User: The target is an HTH cro/C1-type domain-containing protein from Flavobacterium.

Target sequence: MLDFSSALYKILGDRIKDRRDSLGMSQTNLSEELKDLKRASISNIEKGRQHPPLDTIYRLCEALRLDIHTILPTYSEVLDYIEKNNSDNKIERFLDSLDVEDKLTFEKIKNLLNKDKK

Starting binder sequence: GIAEMVREAERILRELRESYARRGREIVEHYERLIARSGDEASRADWREYMEEKLRDSRAQGATLYGLLVAMVRERVAELERRERAARGLPPPN

In silico complex, binder last:
């Protein structure tokens, strides 16, 4: 069962990673800008394995040119994440995670297979 | 009939494989540009590691979706074949 802290830091890490990628910054580039965080620490933070203190989160936001309210999940977002990860239906979770293109492909097959039911 | 449904399903599945091949090429192109612009080997190594992670995730998602769709088609074909055999008075397959 995924707990609140683990979910919170998993979401935080994902958002850091995505923002860094969108800026074209390597983990090494971010490490150099922050000076007191090693590349390995940034990698662990991004994976949710290392839980940075609040002052470190502020400095990450400054380096990523991002408002802290954008990178921190809301309480509701964390609870939603936990609920989805505890779902009994792995297939439903997988399907919900698909992008629009993949959802369209799934619907094409589904509709094809259901033609004779009309 | 069943043959027409299978041909169309195979076409859709082929398109899915082509979509994931394209996505893989796009991932490589994106991170190779970042590698080419990097001024130091540490950054290039970072981008290569991240690229490989993205490729692994994309391949896993594609394989899971492909497998799910194939299973759906196979089950439906088996169902329709059972109905056709029953309508002709033939015994079900083993």
């Amino acid at each position: 069962m995924l707990d609140f802290s683990s979910a919170l830091y998993k979401i935080l890490g994902d958002r850091i990673k995505d923002r860094r990628d969108s800026l074209g910054m390597s983990q090494t580039n971010l490490s150099e800008e922050l000076k007191d965080l090693k590349r390995a620490s940034i990698s662990n933070i991004e994976k949710g394995r290392q839980h940075p203190p609040l002052d470190t989160i502020y400095r990450l936001c400054e380096a990523l040119r991002l408002d802290i309210h954008t990178i921190l999940p809301t309480y509701s977002e964390v609870l939603d994440y936990i609920e989805k990860n505890n779902s009994d239906n792995k297939i439903e979770r997988f399907l919900d995670s698909l992008d629009v293109e993949d959802k369209l492909t799934f619907e094409k097959i589904k509709n094809l297979l259901n033609k004779d039911k009309k | 009939g069943i043959a027409e449904m299978v041909r169309e399903a195979e076409r859709i599945l082929r398109e899915l494989r082509e979509s994931y091949a394209r996505r893989g090429r796009e991932i490589v192109e994106h991170y190779e540009r970042l590698i080419a612009r990097s001024g130091d080997e540490a950054s290039r190594a970072d981008w290569r590691e991240y690229m490989e992670e993205k490729l692994r995730d994309s391949r896993a998602q594609g394989a899971t979706l492909y497998g799910l769709l194939v299973a759906m088609v196979r089950e439906r074909v088996a169902e329709l074949e059972r109905r056709e055999r029953a309508a002709r008075g033939l015994p079900p397959p083993n």

Model: All structures and outcomes here are computed predictions, not experimental measurements.

User: The first trial changes Glu8 to Ala in the binder's first helix, where it rests against the target's Leu112. Is the variant predicted to bind more tightly?

Model: No, predicted binding is essentially unchanged. Alanine still reaches Leu112, so the acidic tip seems dispensable. The starting binder remains the working design.

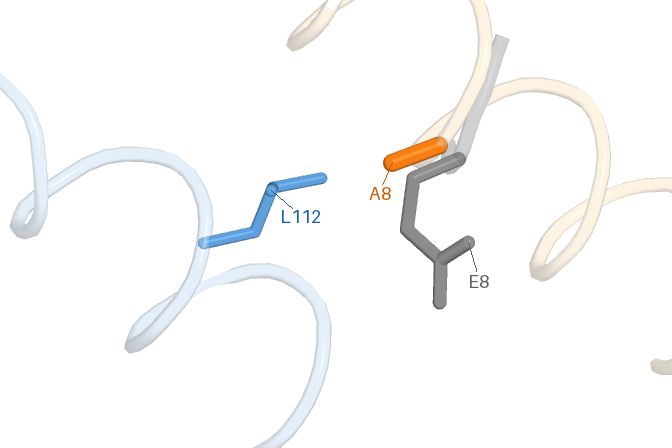
Glu8 to Ala beside the target's Leu112, with the old side chain gray, the new one orange and target residues blue. Only one of the repeated predictions is pictured each time, with dashes for its possible hydrogen bonds; only those that persist from model to model count as bonds in the text.

User: Next are Leu16 to Tyr and, in the second helix, Leu69 to Arg. Leu16 touches the target's Thr105, and Leu69 its Phe106 and Ile109. Could these mutations cost the binder some modelled grip?

Model: Yes, the predicted grip loosens drastically, so both are dropped. The variant cannot be placed reliably on the target. Burying a charge among hydrophobic side chains is a plausible cause, though the bulkier tyrosine may also contribute.

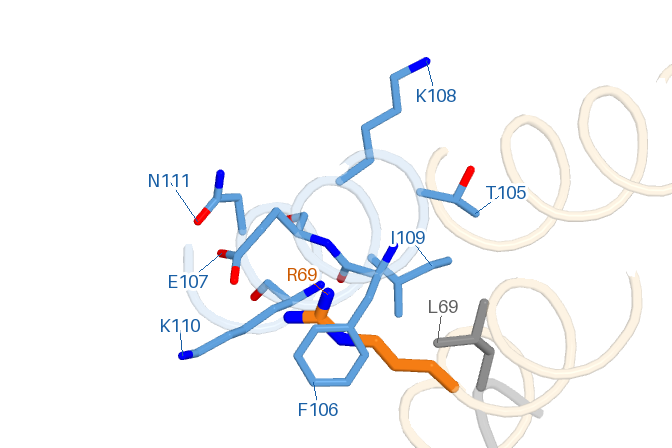
Leu69 to Arg, overlaid on the earlier design's pose, near the target's Thr105, Phe106 and Ile109.

User: Arg23 forms salt bridges with the target's Asp99, Glu101 and Asp102. Gln61 lies against its Phe94 and Leu98 and hydrogen-bonds to Asp102. With Arg23 to Lys and Gln61 to Tyr, do we lose predicted affinity?

Model: No, predicted affinity is kept, but without a gain neither is adopted. Lysine retains the bridges except to Glu101. Tyrosine gives up Asp102, keeps the hydrophobic contacts, and hydrogen-bonds to the target's Ser97 and nearby backbone. Gains and losses may cancel.

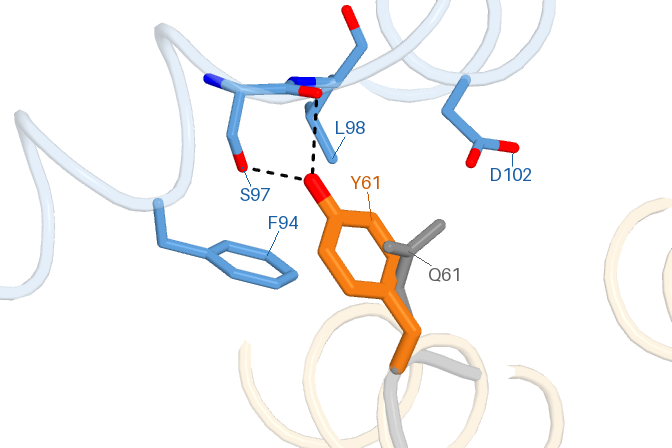
Gln61 to Tyr with the target's Phe94, Ser97, Leu98 and Asp102.

User: Arg22 pairs with the target's Glu101, while Leu80 only grazes its Asp116. Do Arg22 to Gln and Leu80 to Phe tighten modelled binding?

Model: No, it is about the same, and the working design stands. Neither new residue holds a lasting contact. The lost bridge may matter little because the binder's Arg23 also serves Glu101.

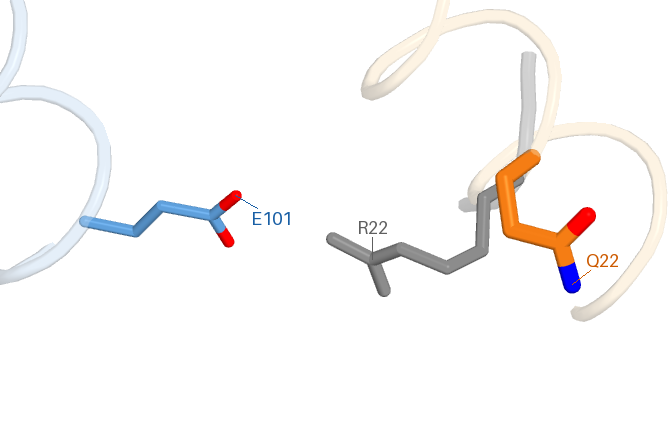
Arg22 to Gln near the target's Glu101.

User: Ala87, late in the second helix, has no regular contact with the target. Could Ala87 to Glu loosen the predicted grip?

Model: No, the predicted grip stays as before. Glutamate finds no partner on the target either, and is not kept.

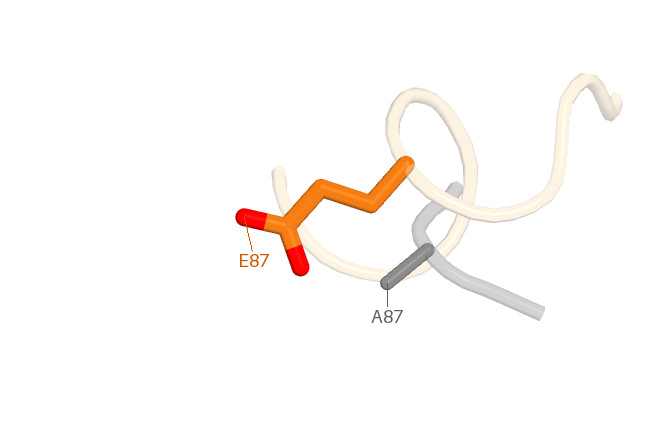
Ala87 to Glu, with no target residue close enough to draw.

User: Tyr31 touches and hydrogen-bonds to the target's Asp21, and Leu69 meets its Phe106 and Ile109. If we make Tyr31 to His and Leu69 to Trp, does computed affinity suffer?

Model: Yes, computed affinity falls, and both are discarded. Histidine only brushes Asp21. Tryptophan additionally reaches the target's Thr105, but the binder's Leu16, Gln61 and Leu68 each lose a contact. Crowding, the missing hydrogen bond, or both could be responsible.

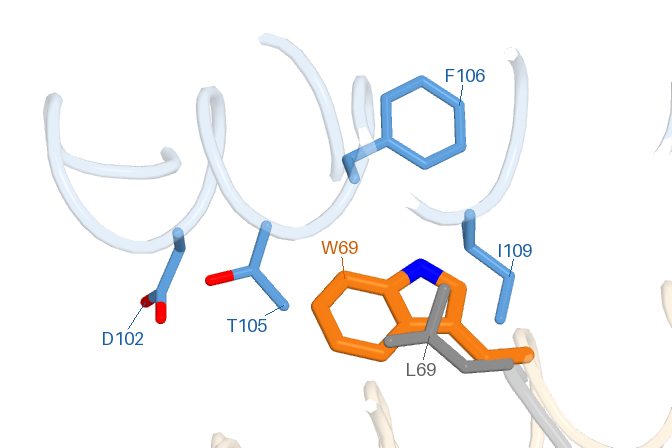
Leu69 to Trp among the target's Asp102, Thr105, Phe106 and Ile109.

User: Does Leu80 to Met, where the leucine skims the target's Asp116, give tighter predicted binding?

Model: No, the prediction hardly moves, so leucine stays. Like phenylalanine earlier, methionine makes no persistent contact, suggesting that this position lies outside the useful interface.

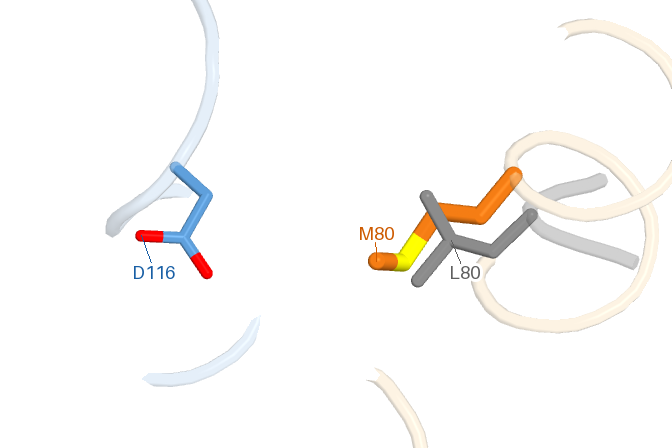
Leu80 to Met near the target's Asp116.

User: Leu65 sits against the target's Phe94, Leu98 and Asp102. Might Leu65 to Phe cost some modelled grip?

Model: No, the modelled grip holds level, and leucine is retained. The ring extends to the target's Thr105 and Phe106, while the binder's Leu16 loses Thr105. The extra bulk seems to redistribute packing without improving it.

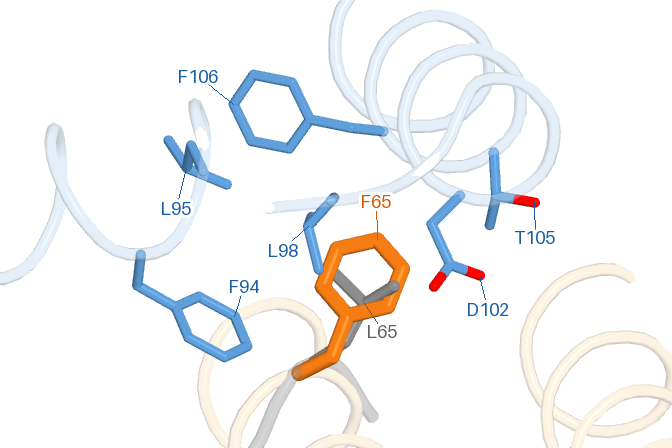
Leu65 to Phe with the target's Phe94, Leu98, Asp102, Thr105 and Phe106.

User: Tyr50, in the second helix, leans on the target's Lys17 and Asp21. If we make Tyr50 to Asp, do we lose predicted affinity?

Model: No, we gain a great deal of predicted affinity, and this becomes the working design. Aspartate forms salt bridges with the target's Lys17 and Arg20, and the binder's His30 now nestles against Asp21. A compact acid probably complements these positive charges much better than an aromatic ring, and removing the ring may make room for His30.

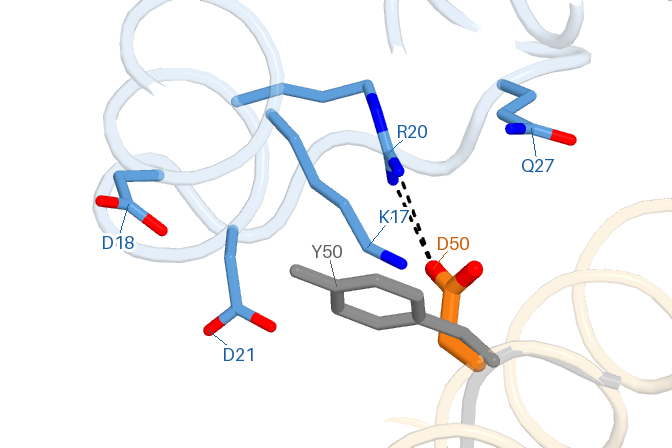
Tyr50 to Asp with the target's Lys17, Arg20 and Asp21.

User: Glu15 bridges to the target's Lys108, and Thr64 touches its Phe94. Are Glu15 to Ala and Thr64 to Asp predicted to bind more tightly than the new working design?

Model: No, predicted binding is much the same, so neither carries forward. Alanine loses the bridge, while aspartate still meets Phe94. Exposed salt bridges often contribute little because water competes for the charges, which may apply here.

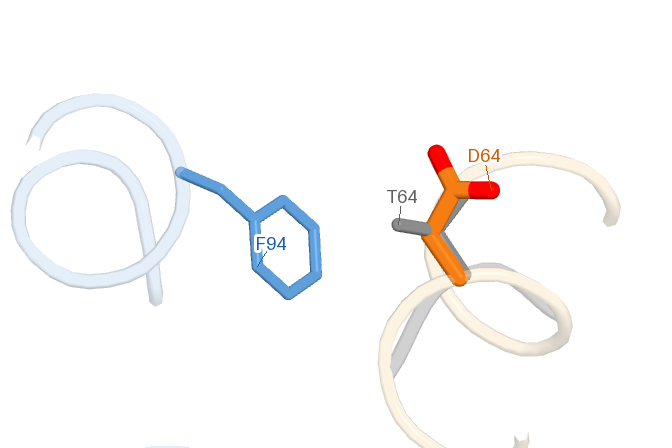
Thr64 to Asp beside the target's Phe94.

User: Asp40, in the binder's loop, lightly touches the target's Thr28 and Asn29. Leu68 contacts its Ile91 and Leu95. Could Asp40 to Ser and Leu68 to Phe weaken the computed grip?

Model: No, the computed grip is as before, and the working design is unchanged. Serine makes no stable contact. Phenylalanine keeps leucine's partners and adds the target's Phe106, but the binder's Gln61 slips off Phe94 and Leu98, perhaps offsetting that.

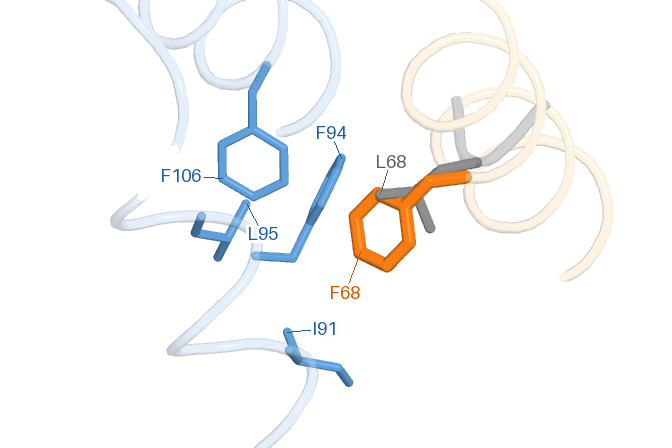
Leu68 to Phe among the target's Ile91, Phe94, Leu95 and Phe106.

User: Now Leu68 to Phe comes with Leu65 to Glu. Leu68 meets the target's Ile91 and Leu95, and Leu65 its Phe94, Leu98 and Asp102. Do we give up predicted affinity?

Model: Yes, predicted affinity drops, and the pair is rejected. Glutamate keeps the same neighbors but brings negative charge close to Asp102, while Phe68 trades Leu95 for Phe94. Since Phe68 is tolerated in the previous trial, the likelier cause is glutamate, repelled by an acid and poorly suited to hydrophobic surroundings.

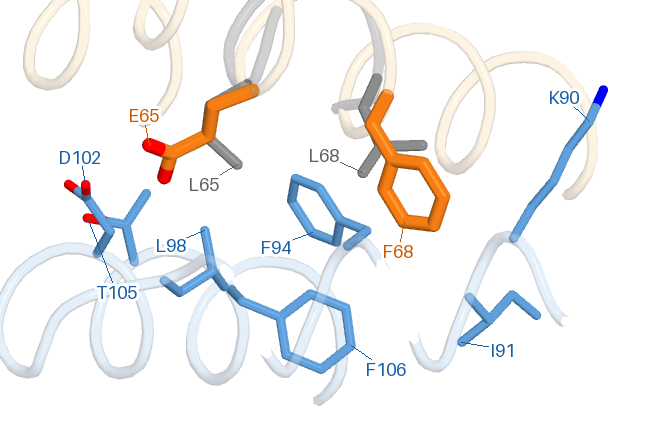
Leu65 to Glu and Leu68 to Phe with the target's Ile91, Phe94, Leu98 and Asp102.

User: Glu10, in the first helix, has no lasting partner on the target. Does Glu10 to Ala strengthen modelled binding?

Model: No, modelled binding is essentially unchanged. Alanine does not engage the target either, and glutamate stays.

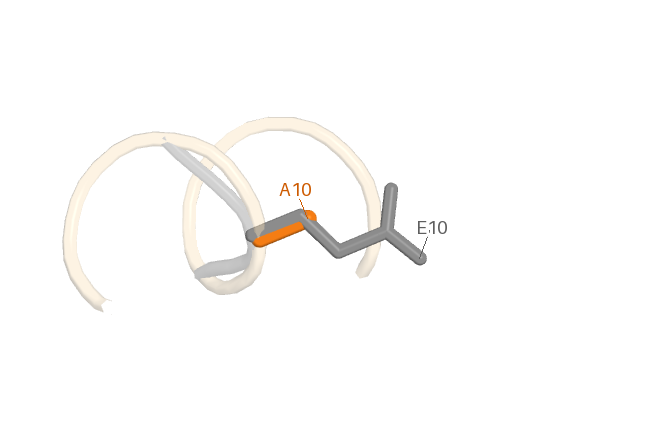
Glu10 to Ala, with no target residue near enough to show.

User: Glu53 pairs with the target's Lys17. Arg76 lies along its Leu113, hydrogen-bonds to that residue's backbone and bridges to Asp116. Could Glu53 to Leu and Arg76 to Pro cost some predicted grip?

Model: Yes, the predicted grip loosens, so both are left out. Leucine merely grazes Lys17, and proline scarcely reaches Leu113. Polar interactions vanish at both sites, and proline may also distort the helix, so the effects cannot be separated.

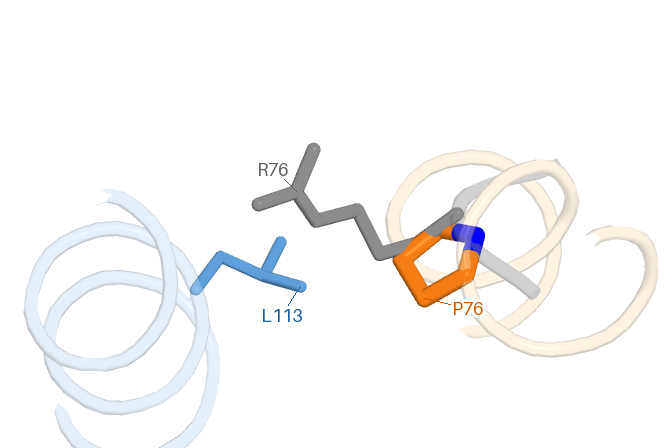
Arg76 to Pro near the target's Leu113, with the old binder overlaid on the new pose.

User: His30 touches and hydrogen-bonds to the target's Asp21. Gln61 contacts its Phe94 and Leu98 and bonds to Asp102. With His30 to Asn and Gln61 to Thr, do we lose computed affinity?

Model: Yes, computed affinity falls sharply, and neither is kept. Asparagine lets go of Asp21, and the shorter threonine retains only Phe94. The binder's Tyr31 also loses Asp21, which now lies close to the like charge of the binder's Asp50. Unraveling the network around Asp21 may be costly, though the losses at position 61 could matter too.

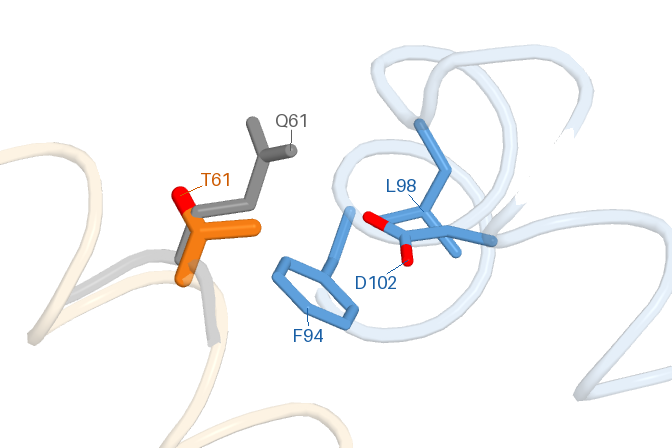
Gln61 to Thr with the target's Phe94, Leu98 and Asp102.

User: Met5 rests against the target's Leu112 and Leu113, and Asp50 bridges to its Lys17 and Arg20. Do Met5 to Leu and Asp50 to Ala give tighter predicted binding?

Model: No, predicted binding is weaker, and the working design stands. Leucine keeps only Leu113, alanine loses the bridges, and the binder's His30 no longer nestles against Asp21. This fits the idea that position 50 needs charge as well as small size, although the Met5 mutation may share the cost.

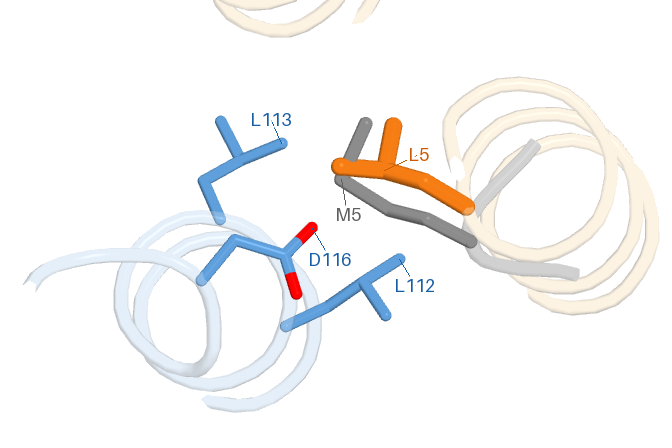
Met5 to Leu near the target's Leu112, Leu113 and Asp116.

User: Arg76 holds the target's Leu113 through side-chain contact and a backbone hydrogen bond, and pairs with its Asp116. Might Arg76 to Lys loosen the modelled grip?

Model: No, the modelled grip stays as it is, and arginine remains. Lysine preserves the interactions with Leu113 but not the bridge, suggesting that Asp116 is an optional partner.

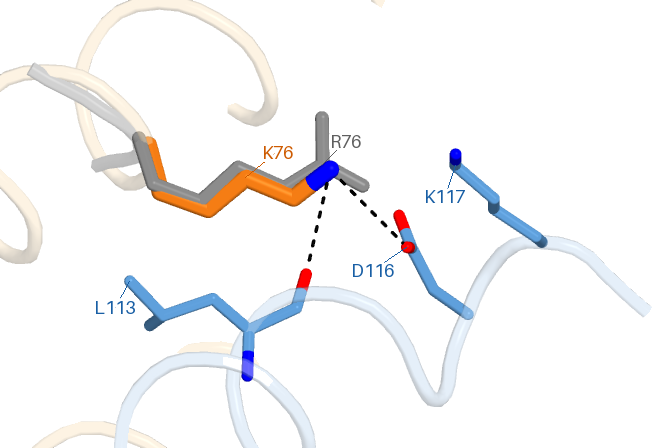
Arg76 to Lys with the target's Leu113, Asp116 and Lys117.

User: In the first helix, Glu32 makes no consistent target contact and Leu34 just brushes the target's Gly24. If we make Glu32 to Asn and Leu34 to His, do we lose predicted affinity?

Model: No, we gain predicted affinity, and both mutations join the working design. Histidine settles against the target's Asp21 and hydrogen-bonds to its side chain and backbone, which leucine's side chain cannot do. Asparagine stays clear of the target. The contacts point toward His34, but no variant tests it alone.

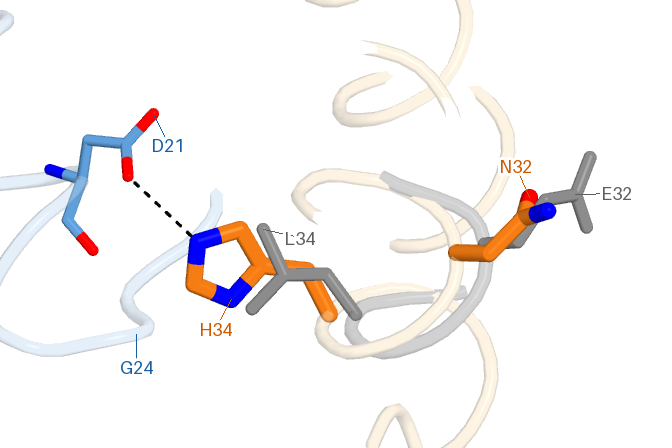
Leu34 to His and Glu32 to Asn, with the target's Asp21 and Gly24.

User: Tyr31 hydrogen-bonds to the target's Asp21. Is the Tyr31 to Trp variant predicted to bind more tightly?

Model: No, predicted binding is weaker, so tyrosine stays. Tryptophan makes only glancing contact with Asp21, as histidine does in the earlier trial. Both can donate hydrogen bonds, so the reach and direction of tyrosine's hydroxyl probably matter.

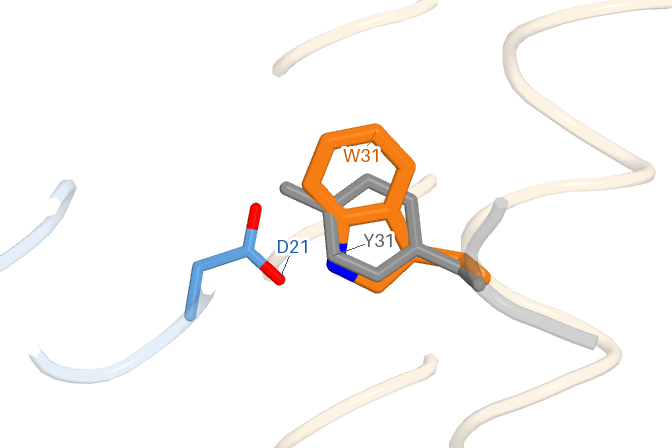
Tyr31 to Trp beside the target's Asp21.

User: Which design comes out best overall?

Model: The one carrying Tyr50 to Asp, Glu32 to Asn and Leu34 to His. It is predicted to bind far better than the starting binder, with a confidently modelled interface.

Final sequence: GIAEMVREAERILRELRESYARRGREIVEHYNRHIARSGDEASRADWREDMEEKLRDSRAQGATLYGLLVAMVRERVAELERRERAARGLPPPN

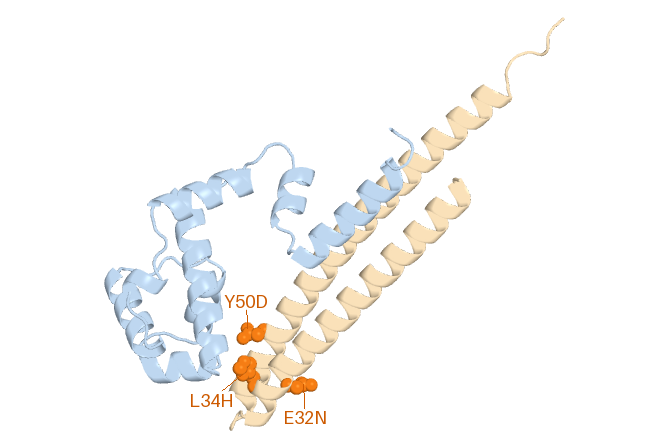
The final complex, with the target pale blue, the binder pale orange and side chains that differ from the start as orange spheres.

User: What does this target want from a binder?

Model: The predictions favor matched polar chemistry around the target's Lys17, Arg20 and Asp21. A short acid at binder position 50 meets the positive charges, alongside Glu53, while the binder's His30, Tyr31 and His34 hydrogen-bond to Asp21. Nearby, the binder's Ser43, Asp46, Trp47 and Glu49 contact the target's Gly24 to Asn29 stretch and Arg39, though no trial tests them.

The target's hydrophobic surface from Ile91 to Leu113 is covered by the binder's Met5, Ile12, Leu16, Leu65, Leu68, Leu69, Met72 and Val73. Medium-sized nonpolar side chains suit it, and phenylalanine at 65 or 68 is tolerated without predicted gain. Along its borders, arginine or lysine serves at binder positions 23 and 76, and glutamine or tyrosine at 61.

The predictions argue against replacing Tyr31 with another ring. More tentatively, since these mutations come in pairs, they disfavor charge at 65 or 69, extra bulk at 16 or 69, proline at 76, shortening the side chains at 30 and 61, and removing the acids at 50 and 53. Mutations at binder positions 8, 10, 80 and 87 make little predicted difference.